The surface covered by this nanobody is mostly β-strand, with aromatic and aliphatic side chains lying among acidic ones, and it extends onto neighbouring helices. It belongs to a PqqD family protein from the Bacillus subtilis group.

Target sequence: MKVKVHKDVIVYEEDGEIILVNMIKNKFYTLDNFSSYIWTKFSEFNDIAKLIDFISGEYKVDKITVKKDIRDFIYDLARVGIVKVYE

Starting nanobody: QVQLQESGGGLVQAGGSLRLSCAASRSISEFLAMNWYRQPPGMQRELVATIFKSGGTLYADSVKGRFTISRDRARNTVYLQMNSLKPEDTGVYYCNALTRTPGLGVPLQYWGQGTQVTVSS

The predicted pose of the binder on its target:
């Protein structure tokens, strides 16, 4: 799975927290501290499988649980038009 | 309970200028962002300009170079300076303030009542 930020989304960061502006829909979204951390890892890990492995190792949580949580987050972002998902 | 009160709207000739004000009942430093929206006749409300808590700004392409959002924290007021006005800028202008919500969320929004701007040709 690969994830790309939609071209019409402005990403604004203040104090480590992420604000997302969908310029097409004129909608604002915010990410809490943990979701913001995961968001920053998208650019560091171009492949979501590698991100899952990293988070699983970092937090000592089984990969199945991490995979579910990361995929749920990504699909929520896609549902509101923030990212595109490539299977 | 945040109250937002817009003022400064009116009738103006094309090419003219207006300055909108939005007075907030609380410190504007508490908000994630403050926005101006407009609703042209028969159209949907659209984002015009944003000023973030840190002072960063965003503008709709249709107003870039003509409109300036600013603030005065001491007066708890956000402004929209509108220059080189065009008939297509006609609409009701709304002040809007955002606060953060947990998770991936839509911020809680506070809206003013709106102020009419009419630009005649």
């Amino acid at each position: 799975m690969k994830v790309k930020v939609h071209k019409d989304v402005i990403v604004y960061e203040e104090d480590g927290e992420i604000i997302l502006v969908n310029m097409i829909k004129n909608k604002f979204y915010t990410l809490d501290n943990f979701s913001s951390y995961i968001w920053t890892k998208f650019s560091e890990f171009n492949d979501i499988a590698k991100l899952i492995d990293f988070i699983s190792g970092e937090y000592k949580v089984d990969k199945i649980t991490v995979k579910k949580d990361i995929r749920d987050f990504i699909y929520d972002l896609a549902r509101v038009g923030i990212v595109k998902v490539y299977e | 309970q945040v109250q937002l009160q817009e003022s400064g709207g009116g009738l103006v000739q094309a090419g003219g200028s207006l300055r909108l004000s939005c007075a907030a009942s609380r410190s504007i430093s508490e908000f994630l962002a403050m926005n101006w929206y407009r609703q042209p006749p028969g159209m949907q409300r659209e984002l015009v300009a944003t000023i973030f808590k840190s002072g960063g700004t965003l503008y709709a392409d249709s107003v870039k170079g003509r409109f300036t959002i600013s603030r005065d924290r001491a007066r708890n007021t956000v402004y929209l300076q509108m220059n080189s006005l065009k008939p297509e800028d006609t609409g009701v202008y709304y002040c809007n303030a955002l606060t953060r919500t947990p998770g991936l969320g839509v911020p809680l929004q506070y809206w003013g009542q709106g102020t009419q701007v009419t630009v005649s040709s």

Numbering is sequential along each chain and follows no antibody scheme. All structures and outcomes here come from computational prediction, not from an assay. Each design is made from the best one so far, called the parent sequence.

## Design 1: N35W and K53H

Judged against the parent sequence, the N35W/K53H variant's predicted hold on the target is looser, and it is dropped. Binder Asn35 in CDR1 originally rests on target Phe28, and Lys53 in CDR2 on target Glu14. Tryptophan may crowd the ring, or histidine may suit the acid less well, but the variant cannot be placed reliably enough to tell.

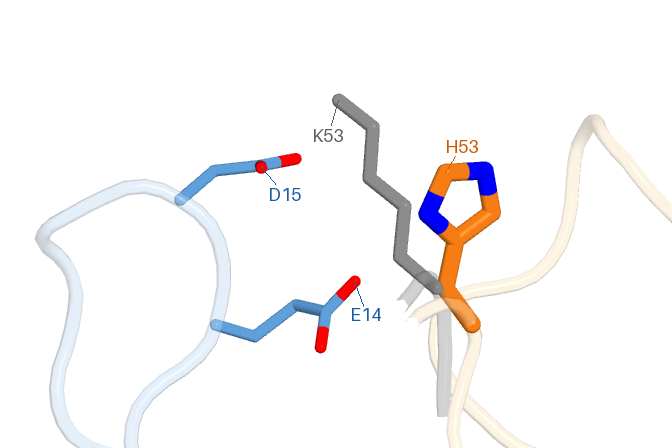
K53H near target Glu14 and Asp15, with the old side chain gray, the new one orange and target residues blue. Only one of the repeated predictions is pictured each time, with dashes for its possible hydrogen bonds; the text goes by what most predictions agree on, which may be fewer bonds.

## Design 2: L32F and T50D

Relative to the parent sequence, L32F with T50D makes the nanobody a better predicted binder, and both swaps are kept. Leu32 in CDR1 only grazes target Ile19 and Thr30, whereas the larger phenylalanine settles against both. Asp50 in CDR2 meets target Phe28 as threonine does. Fuller packing is a plausible cause, although neither swap is tested alone.

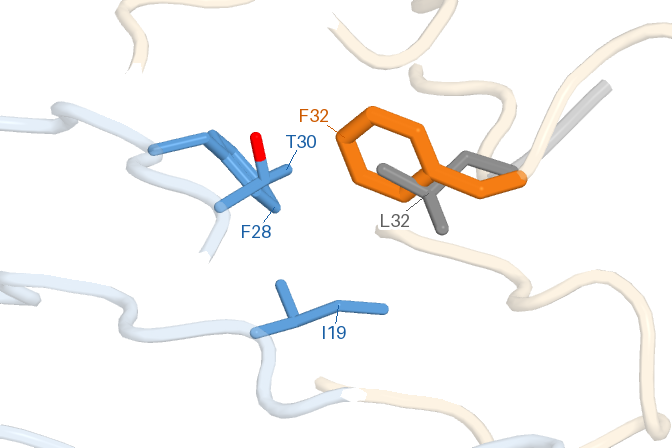
L32F beside target Ile19, Phe28 and Thr30.

## Design 3: R100P and G103S

Carrying R100P and G103S in CDR3, the binder is severely impaired in predicted binding, so the parent sequence stands. Proline cannot reproduce the salt bridge from Arg100 to target Glu17, and serine may restrict the loop where Gly103 skims target Thr30 to Asp32. With no dependable model of the complex, both explanations are tentative.

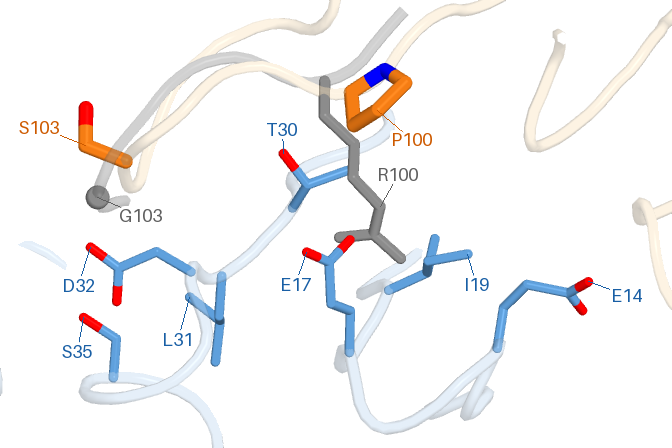
R100P and G103S with target Glu17, Thr30, Asp32 and their neighbours.

## Design 4: N35T and G56Q

Judged against the parent sequence, N35T with G56Q confers greatly diminished predicted binding, and neither is retained. Binder Asn35 lies against target Phe28, while the Gly56 backbone hydrogen-bonds to target Tyr12. Glutamine might distort that CDR2 turn, or branched threonine might fit the ring poorly; the variant's own contacts are uncertain.

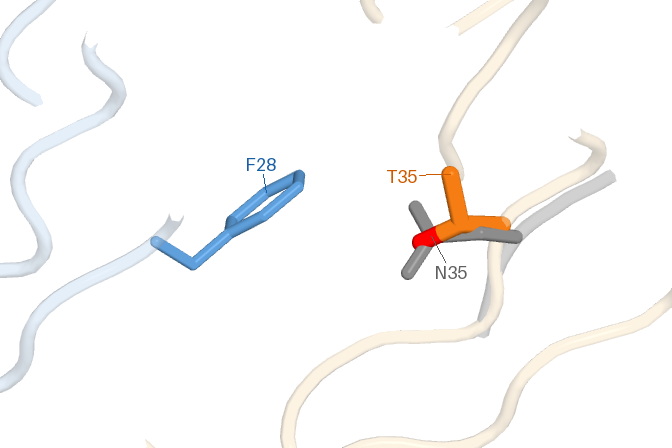
N35T next to target Phe28.

## Design 5: V106E

Benchmarked against the parent sequence, the V106E variant ranks higher for predicted binding and replaces it. Glutamate preserves this CDR3 position's contact with target Tyr29 and adds a salt bridge to target Lys27. Its methylene groups apparently stand in for valine while its carboxylate reaches a complementary charge.

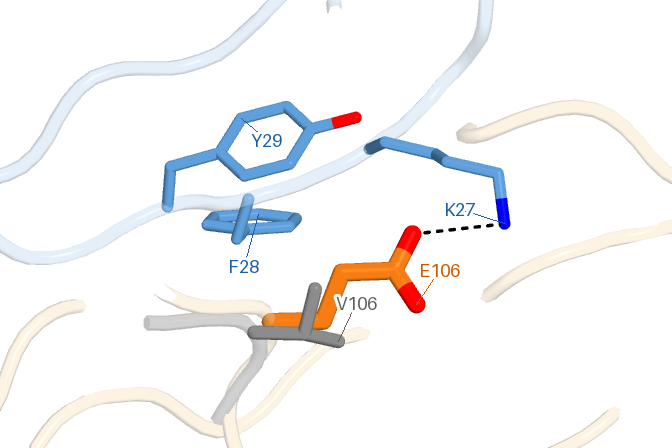
V106E with target Lys27, Phe28 and Tyr29.

## Design 6: L58I and T99R

With L58I and T99R, the modelled hold on the target is firmer than that of the parent sequence, and both go forward. Binder Ile58 keeps leucine's contacts with target Ile10 and Val21 and also reaches Met23, suggesting a closer fit to this hydrophobic patch. Binder position 99 makes no lasting contact either way, though an indirect contribution is possible.

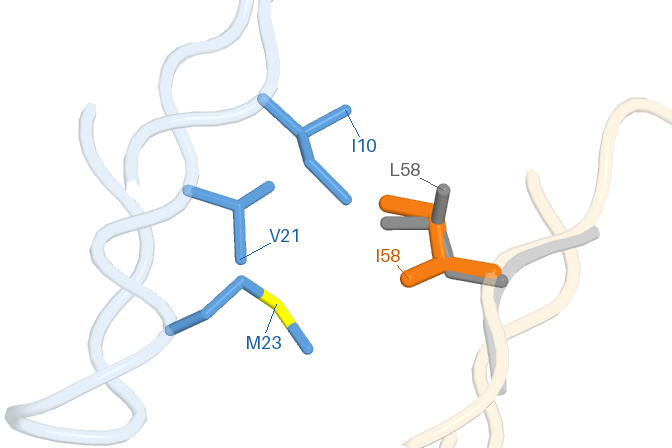
L58I against target Ile10, Val21 and Met23.

## Design 7: L98I and G105E

Relative to the parent sequence, L98I with G105E makes a far poorer predicted binder, which is discarded. Before the swaps, binder Leu98 presses on target Phe28, and Gly105 brushes target Phe28 to Thr30. No trustworthy arrangement emerges afterwards, so altered branching and the added acid both remain suspects.

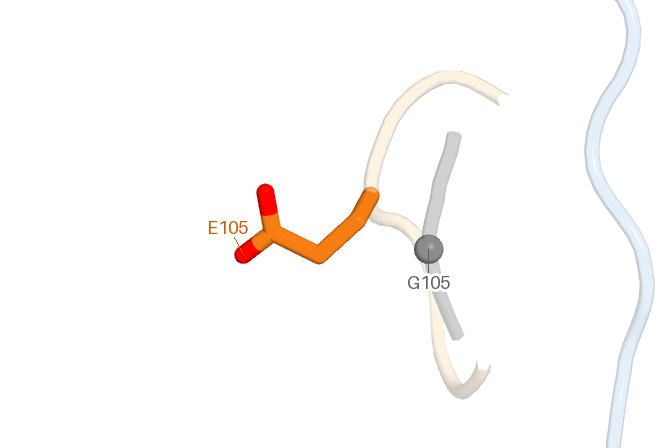
G105E, with no target residue close enough to be drawn.

## Design 8: I58L and P107E

Carrying I58L and P107E, the binder is heavily impaired in computed binding, and the parent sequence stays. The new contacts are unresolved. Restoring Leu58 may forfeit target Met23, but earlier designs accommodate that leucine. Suspicion therefore leans towards binder position 107, where a flexible acid replaces a rigid proline resting on target Phe28.

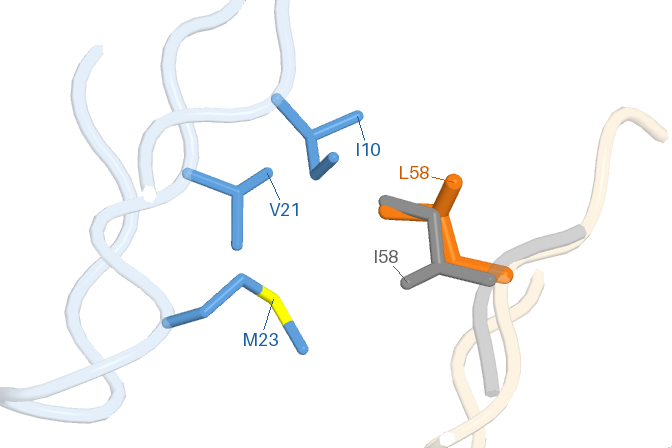
I58L beside target Ile10, Val21 and Met23.

## Design 9: S54I

Judged against the parent sequence, S54I confers sharply diminished predicted binding and is rejected. Binder Ser54 hydrogen-bonds to target Tyr12 and Glu14, whereas isoleucine merely leans on Glu14. Backbone hydrogen bonds from binder Leu47 to target Asn26 and from binder Gly56 to target Tyr12 also disappear. Binder Lys53 and Arg100 gain salt bridges to target Glu14, but these apparently cannot replace the network around the small hydroxyl.

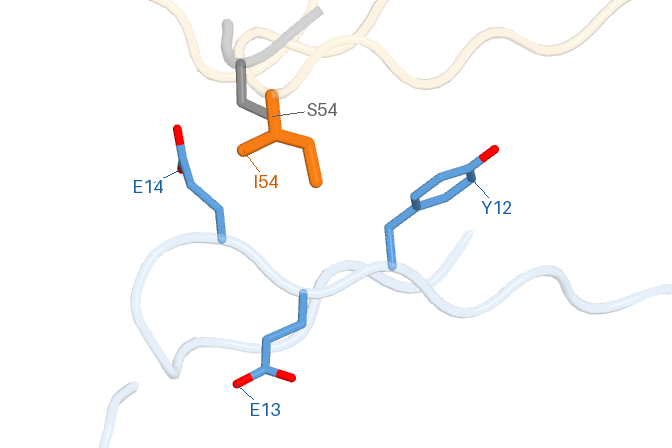
S54I with target Tyr12, Glu13 and Glu14.

## Design 10: D50E

Benchmarked against the parent sequence, the D50E variant ranks far lower for predicted binding and is set aside. It has no reliable placement. Since the charge is unchanged, and both threonine and aspartate fit against target Phe28, glutamate is probably too long for this space.

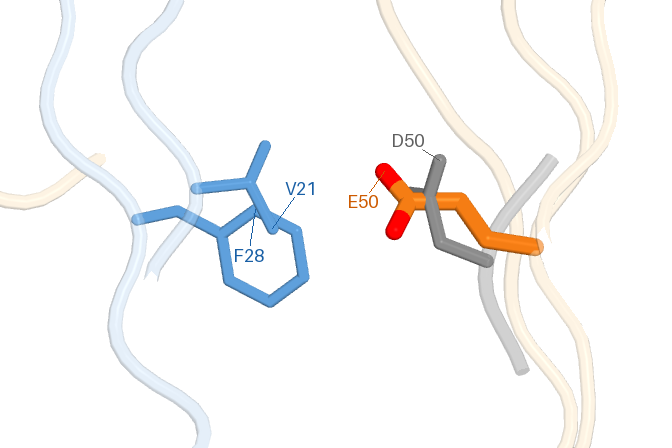
D50E near target Val21 and Phe28.

## Design 11: L104S

The L104S variant's predicted hold is firmer than that of the parent sequence, and the swap is adopted. Leu104 in CDR3 lies among target Leu31, Phe73, Asp76 and Leu77. Serine keeps only Leu31 but hydrogen-bonds to target Asp32 and Ser35. Nearby, the binder's Gly105 backbone gains a bond to target Thr30, and binder Glu106 trades target Tyr29 for Val80 and a salt bridge with Arg79. The loop seems to resettle, with polar contacts outweighing the lost hydrophobic ones.

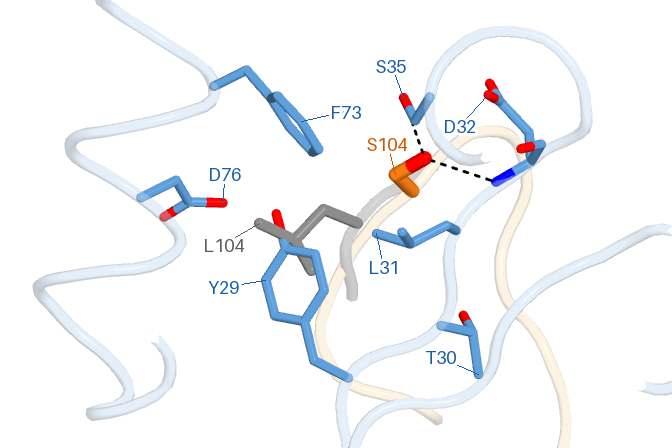
L104S among target Leu31, Asp32, Ser35, Phe73 and Asp76.

## Design 12: G55A and P107R

Relative to the parent sequence, G55A with P107R yields a much poorer predicted binder, and neither persists. Binder Gly55 scarcely meets target Tyr12, so its value may lie in shaping the turn, while Pro107 sits on target Phe28. The variant's geometry is uncertain, but a second setback on replacing this proline suggests that its ring matters.

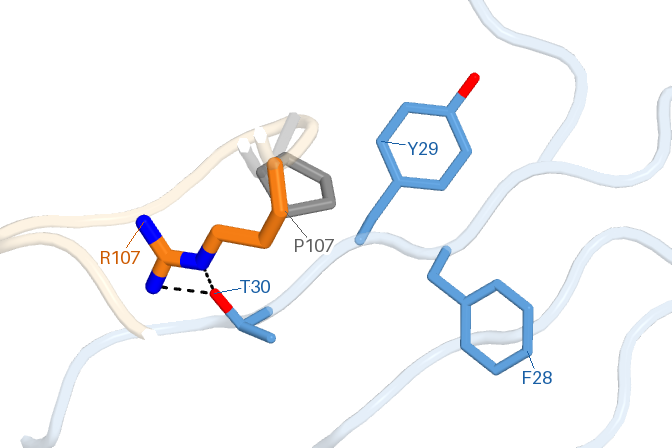
P107R with target Phe28, Tyr29 and Thr30.

## Design 13: T101Y and G105R

Carrying T101Y and G105R, the binder is improved in predicted binding and becomes the parent sequence. Arg105 keeps glycine's backbone pairing with target Thr30, lies along target Leu31 and Phe73, and forms a salt bridge with Asp76. Arginine's long stem and charged tip suit such a hydrophobic patch bordered by an acid. Binder Ser104 releases target Leu31 and Asp32, while binder Tyr37 and Glu106 regain target Asn26 and Tyr29, respectively. Binder Tyr101 makes no steady contact, so arginine is the likelier contributor, though it is not tested alone.

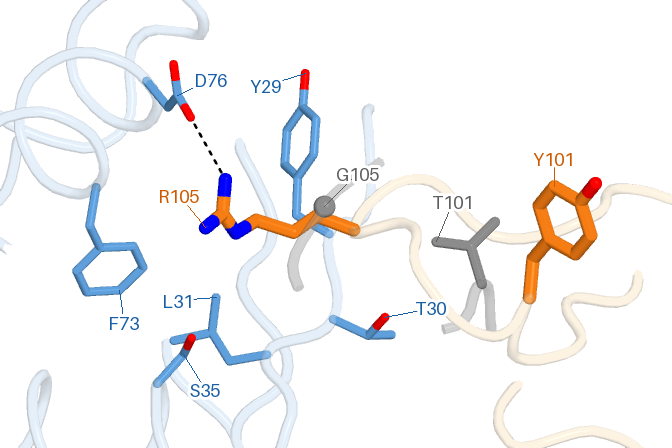
G105R and T101Y with target Thr30, Leu31, Phe73 and Asp76.

## Design 14: N35I and S54V

Judged against the parent sequence, N35I with S54V confers diminished modelled binding, and both are dropped. Binder Ile35 still meets target Phe28, but Val54 loses serine's hydrogen bonds to target Tyr12 and Glu14. As with S54I, binder Leu47 and Gly56 lose backbone bonds while new salt bridges form, which again points to the missing hydroxyl.

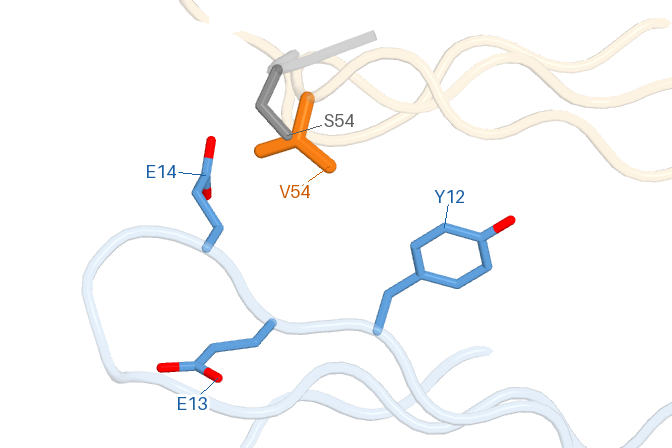
S54V beside target Tyr12, Glu13 and Glu14.

## Design 15: S104D and R105K

Benchmarked against the parent sequence, the S104D/R105K variant ranks lower for predicted binding and is not kept. Binder Ser104 by now only grazes target Thr30; aspartate adds hydrogen bonds, including one to target Ser35, but brings its charge close to target Asp32. Binder Lys105 retains the backbone pairing yet loses target Leu31, Phe73 and Asp76. Repulsion, the loss of arginine's contacts, or both could be responsible.

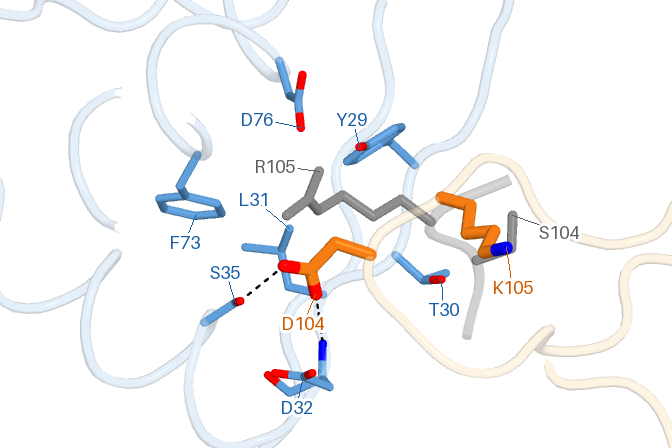
R105K and S104D with target Leu31, Asp32, Ser35, Phe73 and Asp76.

## Design 16: G55P and I58F

With G55P and I58F, the predicted hold on the target is far looser, and the parent sequence remains. Proline may strain the CDR2 turn beside target Tyr12, and phenylalanine may overfill the space binder Ile58 occupies against target Ile10, Val21 and Met23. The modelled complex is too uncertain to separate these possibilities.

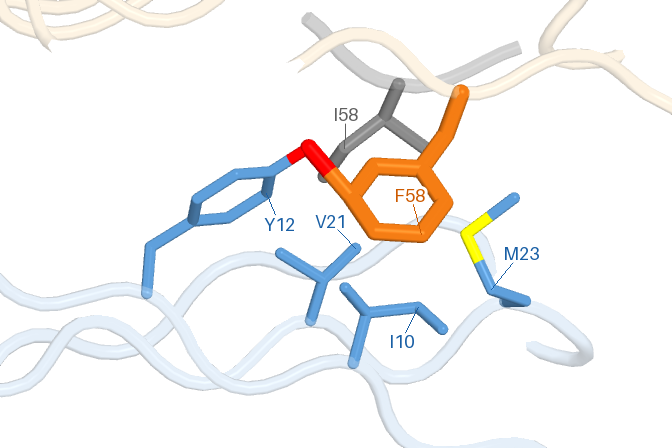
I58F near target Ile10, Tyr12, Val21 and Met23.

## What the predictions favor

The best overall is design 13, predicted to bind far better than the start. It carries L32F, T50D, L58I, T99R, T101Y, L104S, G105R and V106E.

Final sequence: QVQLQESGGGLVQAGGSLRLSCAASRSISEFFAMNWYRQPPGMQRELVADIFKSGGTIYADSVKGRFTISRDRARNTVYLQMNSLKPEDTGVYYCNALRRYPGSREPLQYWGQGTQVTVSS

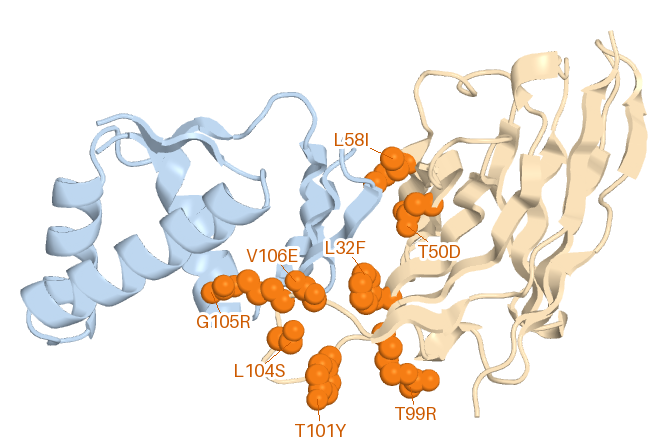
The final complex, with the target pale blue, the binder pale orange and side chains that differ from the start as orange spheres.

The predictions favor a close fit around target Phe28, supplied by binder Asn35, Leu47, Asp50, Phe52, Leu98 and Pro107, with a short side chain at position 50. Beside this core, they favor designs with an aromatic binder residue 32 over target Ile19 and a branched aliphatic residue 58 against target Ile10, Val21 and Met23.

The target's acids call for particular polar partners: a small hydroxyl at binder position 54 for Glu14 and nearby Tyr12, and arginines at binder positions 100 and 105 for Glu17 and Asp76. In CDR3, serine is preferred to leucine at 104, and glutamate to valine at 106.

The clearest changes to avoid in the binder are lengthening Asp50 and making Ser54 hydrophobic. On the weaker evidence of paired swaps, the predictions also favor preserving Asn35, Gly55, Gly56 and Pro107, and keeping negative charge away from target Asp32.